User: The target is a DUF1883 domain-containing protein from Citrobacter: MSHIHSREHMDDGNVVTVQCSHQINVLLMDDSNYSSYKRGGRCTYYGGFYERFPANIAVPHSGFWNVVLALPAGHRANIRYSINVI

The starting nanobody, numbered sequentially, is: QVKLQESGGGLVQPGESLTLSCAVSVRLYTVFITGWYRQAPGKQREMVASINMIGITNYLDSVKGRFTVSRDNTKNTVKLQMNSLKPEDTAIYYCNAVRQYGGKNYDYWGQGTQVTVSS

This is the structural model for those sequences.
Amino acid sequence: MSHIHSREHMDDGNVVTVQCSHQINVLLMDDSNYSSYKRGGRCTYYGGFYERFPANIAVPHSGFWNVVLALPAGHRANIRYSINVI
Amino acid sequence: QVKLQESGGGLVQPGESLTLSCAVSVRLYTVFITGWYRQAPGKQREMVASINMIGITNYLDSVKGRFTVSRDNTKNTVKLQMNSLKPEDTAIYYCNAVRQYGGKNYDYWGQGTQVTVSS
Repeated sequence: MSHIHSREHMDDGNVVTVQCSHQINVLLMDDSNYSSYKRGGRCTYYGGFYERFPANIAVPHSGFWNVVLALPAGHRANIRYSINVI
Repeated sequence: QVKLQESGGGLVQPGESLTLSCAVSVRLYTVFITGWYRQAPGKQREMVASINMIGITNYLDSVKGRFTVSRDNTKNTVKLQMNSLKPEDTAIYYCNAVRQYGGKNYDYWGQGTQVTVSS
């Protein structure tokens, strides 16, 4: 496994705020897209690769959302991070 | 603009191997899925191998165990190792990269490289 995952309910107008010690992919996706992501298939998400923090991702609509922090393939590190919904 | 440049194609005998390489003009860290498609004359383009941003791979059933896709984020290259080649592998092979913006996938394609396996 090479990613951090958090699932929680969020409302329209919320913002996901991520702090991280490393440059990393920060992705926000619904349940069906998270399932496709885990299988290596095509999916849609919000966010992307961040070099600077905090990373802020607006929640597109109310519902359950999955936040993923993923190092690039072939990279491993002990990372320090926080994920907040405000 | 994402540019993709394939190399490594050619004419080989059955059972031989080839390595295809694809140079990608953007950092691979920004590419969600990348891989290889192929198209033989009169057939539809088909996915041969893909690898996502965390290294999960998918393969066309007929190439499983013979082909291996890899990505090198440091060198910005995507490779396809093709072993035990068969005449039915003859096709133009295309490098593909997928980037995503605002929940929408955008595909980018190379010009293709010909692989011919003689009978």

Expert: All structures and binding outcomes here are computed predictions, not laboratory measurements.

User: Where does a variant with alanine in place of Arg27, glutamate in place of Met53 and isoleucine in place of Gln100 land relative to the starting baseline?

Expert: On par, as predicted, so the baseline stays. Ala27 in CDR1 gives up a salt bridge to target Glu51. Glu53 in CDR2 loses packing against target Asn25, Leu27 and Tyr45, and Ile100 in CDR3 loses hydrogen bonds to the target's backbone. Binder Phe32 newly touches target Tyr37, which may compensate.

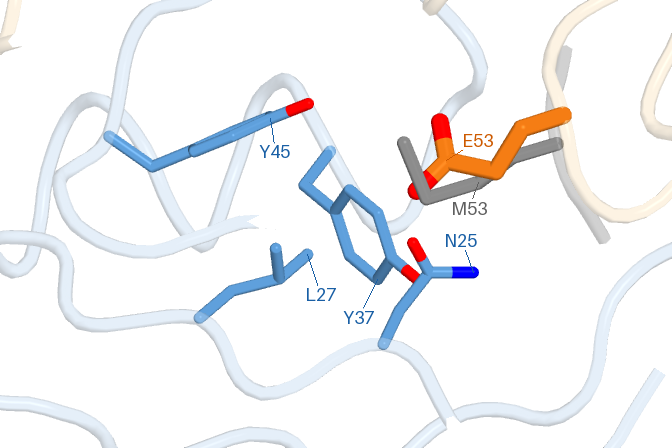
Glutamate in place of Met53 near target Asn25, Leu27, Tyr37 and Tyr45, with old side chains gray, new ones orange and target residues blue. In every panel, a dashed line is a polar contact in that particular model; only those that persist from model to model count as bonds in the text.

User: Would skipping isoleucine in place of Tyr29 mean missing a better binder?

Expert: No, predicted binding declines sharply. In CDR1, Tyr29 rests against target Phe49 and Pro72 and hydrogen-bonds to His75. The variant has no reliable pose, perhaps because this baseline depends on tyrosine's reach.

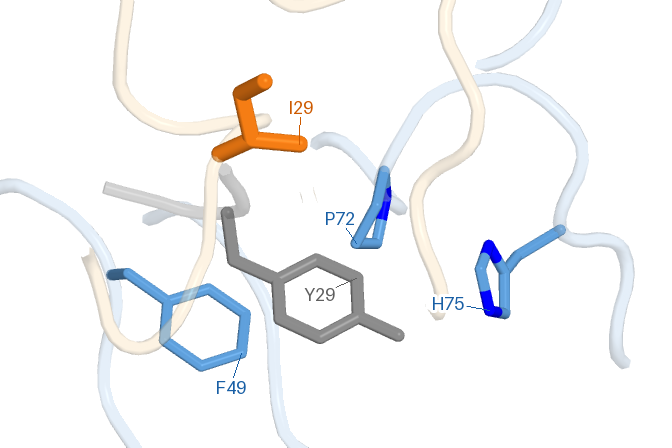
Isoleucine in place of Tyr29, overlaid on the baseline pose near target Phe49, Pro72 and His75.

User: How does binding look with valine in place of Ile56 and alanines in place of Gly103 and Asp107?

Expert: Poor: predicted binding deteriorates greatly, with no dependable pose. In the baseline, Ile56 in CDR2 covers target Gly40. In CDR3, Gly103 pairs backbones with target Tyr45 and Asp107 forms a salt bridge with Arg42. Disturbing any of these could be responsible.

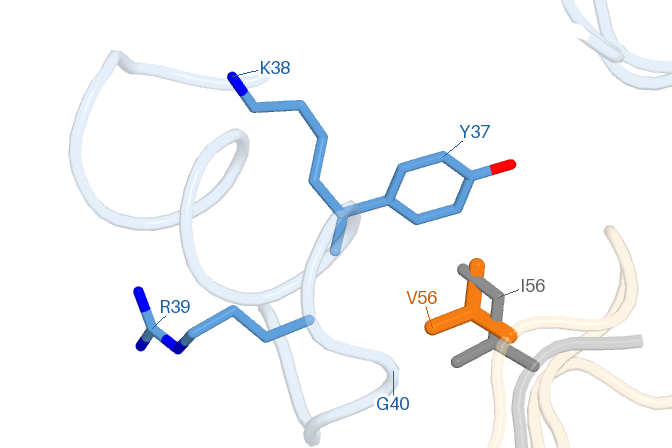
Valine in place of Ile56 near target Tyr37, Lys38, Arg39 and Gly40.

User: What would you expect from valine in place of Met53, glutamate in place of Ile56 and isoleucine in place of Gly102?

Expert: Probably much weaker binding, as the model cannot place this variant confidently. The mutations shorten the side chain against target Leu27, put a charge beside Gly40 and add bulk where CDR3 grazes Tyr45 and Tyr46. Their effects cannot be separated.

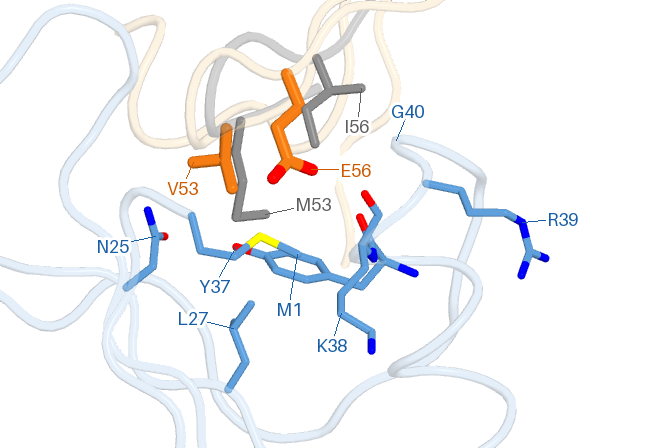
Valine in place of Met53 and glutamate in place of Ile56 near target Asn25, Leu27 and Tyr37 through Gly40.

User: How's binding affected by leucine in place of Tyr29?

Expert: Very negatively in the prediction, again without a trustworthy pose. Leucine is hydrophobic enough for target Phe49 and Pro72 but cannot hydrogen-bond to His75, which may matter in this baseline.

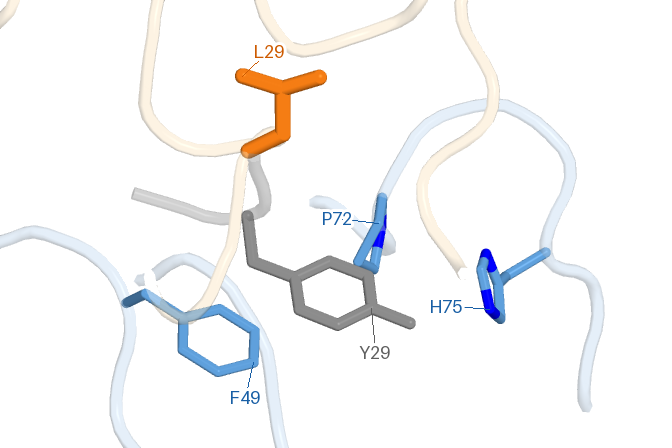
Leucine in place of Tyr29, overlaid on the baseline pose near target Phe49, Pro72 and His75.

User: Where do leucine in place of Met53, aspartate in place of Gly102 and leucine in place of Asn105 land the design?

Expert: Above the baseline in predicted binding, so this becomes the new one. Leu53 still touches target Asn25, while Asp102 makes no lasting contact. Leu105 in CDR3 trades a hydrogen bond to target Cys43 for packing against Arg42, whose long stem can suit a hydrophobic partner. Binder Tyr29 and Asn52 gain hydrogen bonds involving backbone, to target Asn25 and Tyr37 respectively. No single mutation can be credited.

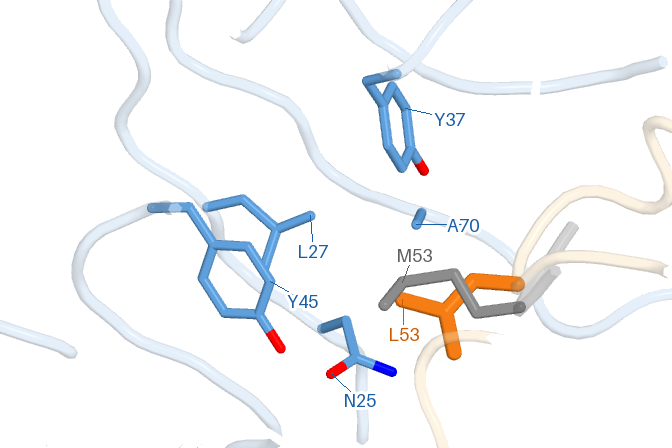
Leucine in place of Met53 near target Asn25, Leu27, Tyr37, Tyr45 and Ala70.

User: Would skipping valine in place of Gly55, aspartate in place of Val98 and tyrosine in place of Asp107 mean missing a better binder?

Expert: No, predicted binding falls steeply and the pose becomes uncertain. Gly55 in CDR2 only brushes target Ala73, and Val98 in CDR3 only brushes Arg42. Losing Asp107's salt bridge to Arg42 is a plausible cause, though not isolated.

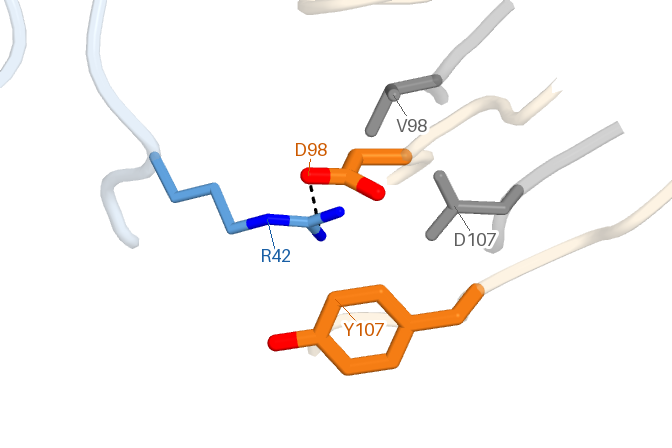
Tyrosine in place of Asp107 and aspartate in place of Val98 near target Arg42.

User: How do phenylalanine in place of Tyr29, tryptophan in place of Phe32 and tyrosine in place of Asn58 look for binding?

Expert: Very poor in the model, which finds no convincing pose. Phe29 keeps a ring for target Phe49. However, Trp32 in CDR1 may crowd target Tyr37, Cys43 and Tyr45, and Tyr58 in CDR2 removes the amide that hydrogen-bonds to Arg39's backbone.

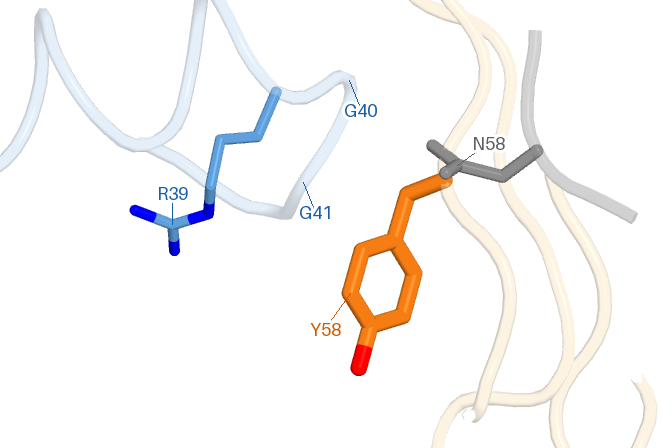
Tyrosine in place of Asn58 near target Arg39, Gly40 and Gly41.

User: What would you expect from arginine in place of Tyr29, valine in place of Ile54 and asparagine in place of Asp107?

Expert: Probably far weaker binding, with no settled pose. Arg29 brings charge to target Phe49 and Pro72, Val54 shrinks CDR2's contact with His3, Tyr37 and Ala70, and Asn107 lacks the charge that pairs with Arg42. Any could contribute.

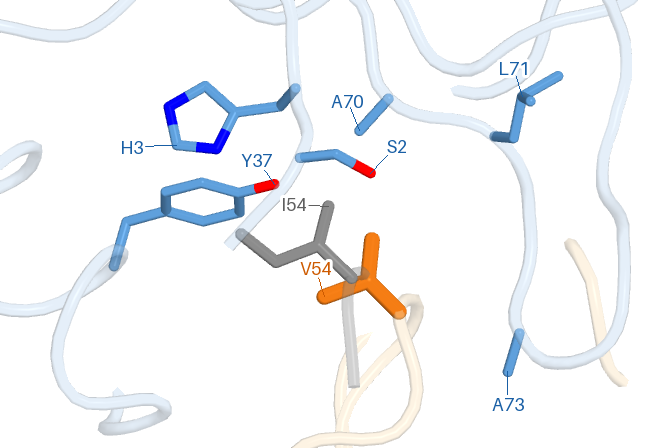
Valine in place of Ile54 near target His3, Tyr37 and Ala70.

User: How's binding affected by glutamine in place of Phe32?

Expert: Positively, by prediction, and the mutation joins the baseline. The ring lay against target Tyr37, Cys43 and Tyr45, whereas glutamine touches Cys43 and hydrogen-bonds to its backbone. A slimmer, polar side chain seems to suit this exposed backbone. Binder Asn52 and Ile56 also gain packing against target Gly40 and Arg39, respectively.

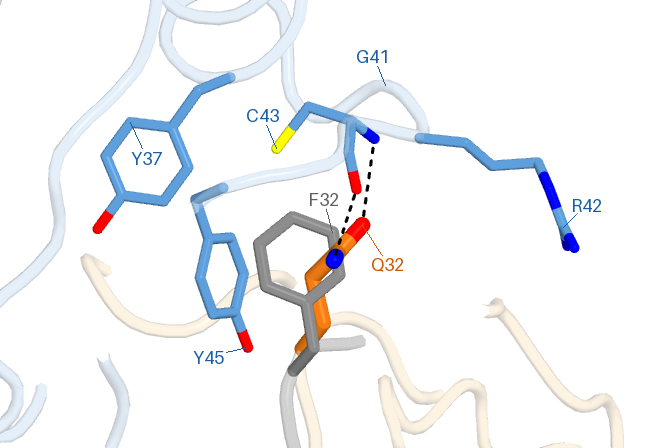
Glutamine in place of Phe32 near target Tyr37, Cys43 and Tyr45.

User: Where does asparagine in place of Gln100 land?

Expert: Level with the baseline in predicted binding, so it is not adopted here. The shorter amide loses packing against target Thr44 but still touches Tyr45 and hydrogen-bonds to its backbone, apparently doing much the same job.

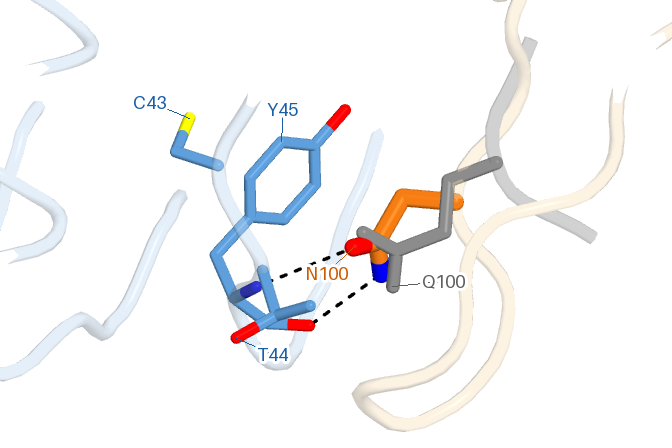
Asparagine in place of Gln100 near target Cys43, Thr44 and Tyr45.

User: Would skipping glutamine in place of Asn52, tryptophan in place of Leu53 and valine in place of Gln100 mean missing a better binder?

Expert: No, predicted binding drops a long way. Gln52 in CDR2 keeps the hydrogen bond to target Tyr37, and Trp53 spreads across Asn25, Leu27, Tyr37 and Tyr45, which leucine at most grazed. But Val100 loses the hydrogen bond to target Tyr45, and binder Tyr29 loses its bond to Asn25. The added bulk may displace neighboring contacts.

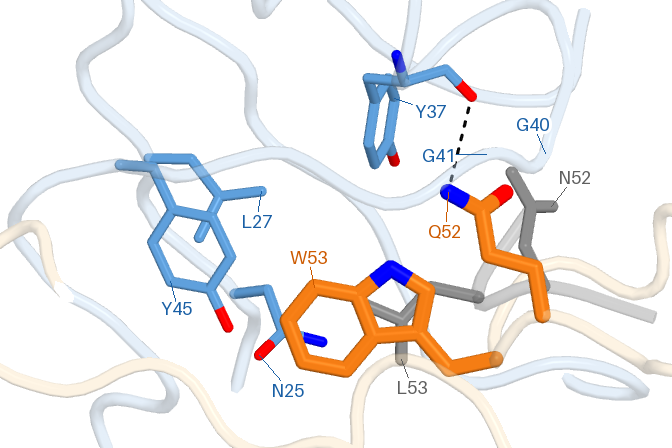
Tryptophan in place of Leu53 and glutamine in place of Asn52 near target Asn25, Leu27, Tyr37, Gly40 and Tyr45.

User: How does leucine in place of Tyr29 look on the current baseline?

Expert: Unremarkable: predicted binding is about unchanged, and the baseline stays. Like tyrosine, leucine touches target Phe49 and Pro72 and bonds to Asn25 through backbone. The same mutation was very costly earlier, so the intervening changes seem to have made tyrosine dispensable.

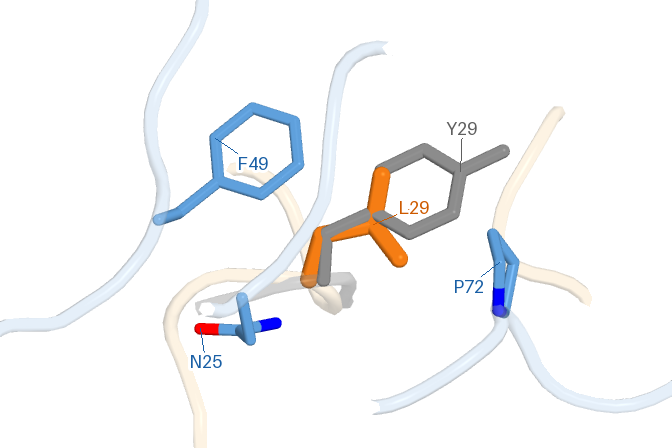
Leucine in place of Tyr29 near target Asn25, Phe49 and Pro72.

User: What would you expect from glutamine in place of Asn52 alone?

Expert: Probably weaker binding. Glutamine keeps the hydrogen bond to target Tyr37's backbone and adds one to Gly41's. However, binder Tyr29 loses its bond to target Asn25, and Ile54 leaves His3. The longer side chain may shift the nanobody unfavorably.

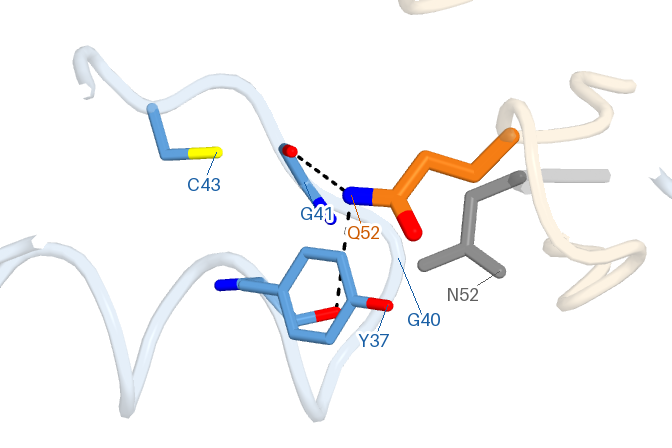
Glutamine in place of Asn52 near target Tyr37, Gly40, Gly41 and Cys43.

User: How's binding affected by leucine in place of Tyr29, aspartate in place of Gly55 and asparagine in place of Gln100?

Expert: Positively in the prediction, making this the baseline. Leu29 holds on to target Asn25 and Phe49, and Asn100 to Tyr45. Binder Leu53 regains packing against target Asn25, and Gly103 its backbone pairing with Tyr45. Leu29 and Asn100 were each neutral alone, which points to Asp55 or the combination. Asp55 merely skims target Ala73, so its contacts do not explain the gain.

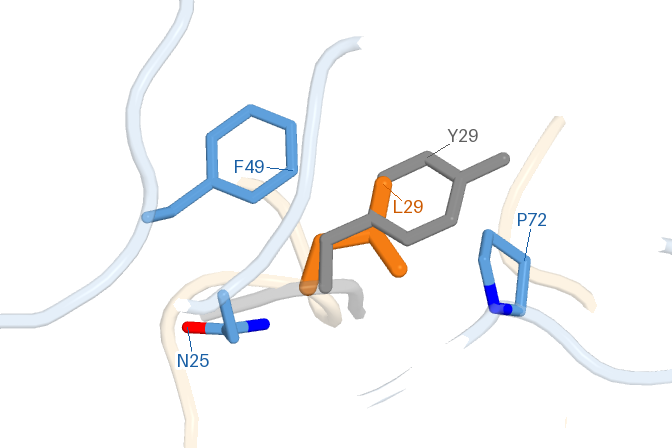
Leucine in place of Tyr29 near target Asn25, Phe49 and Pro72.

User: Where does serine in place of Ile56 land?

Expert: Below the baseline in predicted binding. Isoleucine lies against target Gly40, while serine hardly reaches Lys38, Arg39 or Gly40. Glycine leaves the backbone open, and covering it probably takes a sizable hydrophobic side chain.

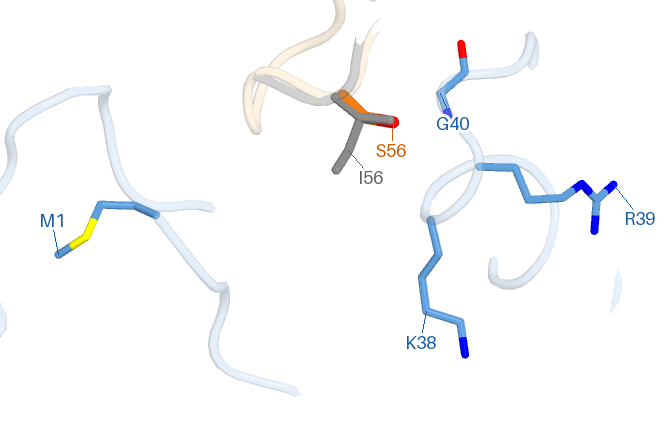
Serine in place of Ile56 near target Lys38, Arg39 and Gly40.

User: Would skipping isoleucine in place of Val31, serine in place of Gln32 and isoleucine in place of Tyr101 mean missing a better binder?

Expert: No, it is predicted to bind about the same, so the baseline stays. Positions 31 in CDR1 and 101 in CDR3 make no consistent contact either way. Ser32 still touches target Tyr45 but loses the hydrogen bond to Cys43. New contacts, including one from binder Asn58 to target Gly40, may offset that.

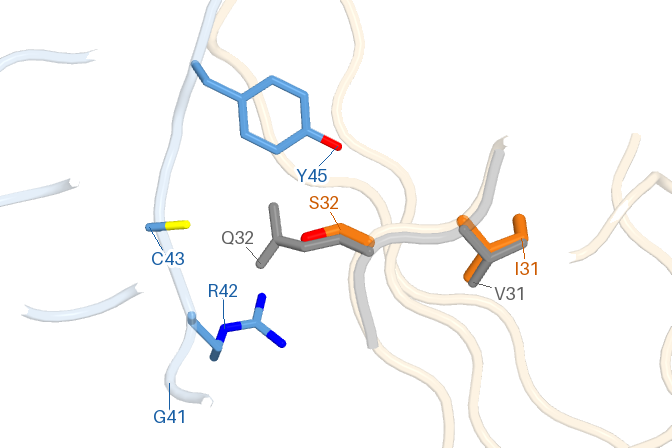
Serine in place of Gln32 and isoleucine in place of Val31 near target Arg42, Cys43 and Tyr45.

User: Which design is best overall, and what does this target want?

Expert: The best carries Leu29, Gln32, Leu53, Asp55, Asn100, Asp102 and Leu105, and is predicted to bind far better than the start, with a confidently modelled interface: QVKLQESGGGLVQPGESLTLSCAVSVRLLTVQITGWYRQAPGKQREMVASINLIDITNYLDSVKGRFTVSRDNTKNTVKLQMNSLKPEDTAIYYCNAVRNYDGKLYDYWGQGTQVTVSS

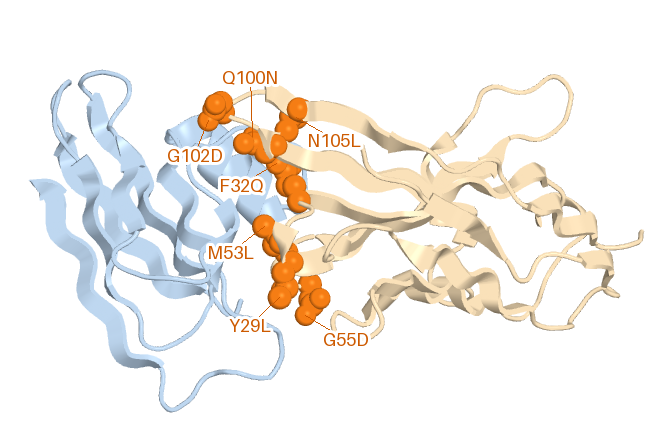
The final complex, with the target pale blue, the binder pale orange and side chains that differ from the start as orange spheres.

The predictions favor a binder that follows the target's exposed backbone from Tyr37 to Tyr45. Amides at binder positions 52, 58, 32 and 100 hydrogen-bond to target Tyr37, Arg39, Cys43 and Tyr45, respectively. Position 52 prefers asparagine, position 32 prefers glutamine to phenylalanine, and position 100 accepts either amide.

Hydrophobic side chains surround these bonds: Leu29 against target Phe49, Leu53 against Asn25, Ile54 against His3, Tyr37 and Ala70, Ile56 over Gly40, and Ile33 and Leu105 along Arg42. Asp107 supplies a salt bridge to Arg42 and looks worth keeping, although it was only replaced alongside other mutations.

The predictions argue against lengthening Asn52, shrinking Ile56 to serine, or replacing Tyr29 in the otherwise unchanged starting design. Tryptophan at 32 or 53 is also suspect, though only from combined mutations.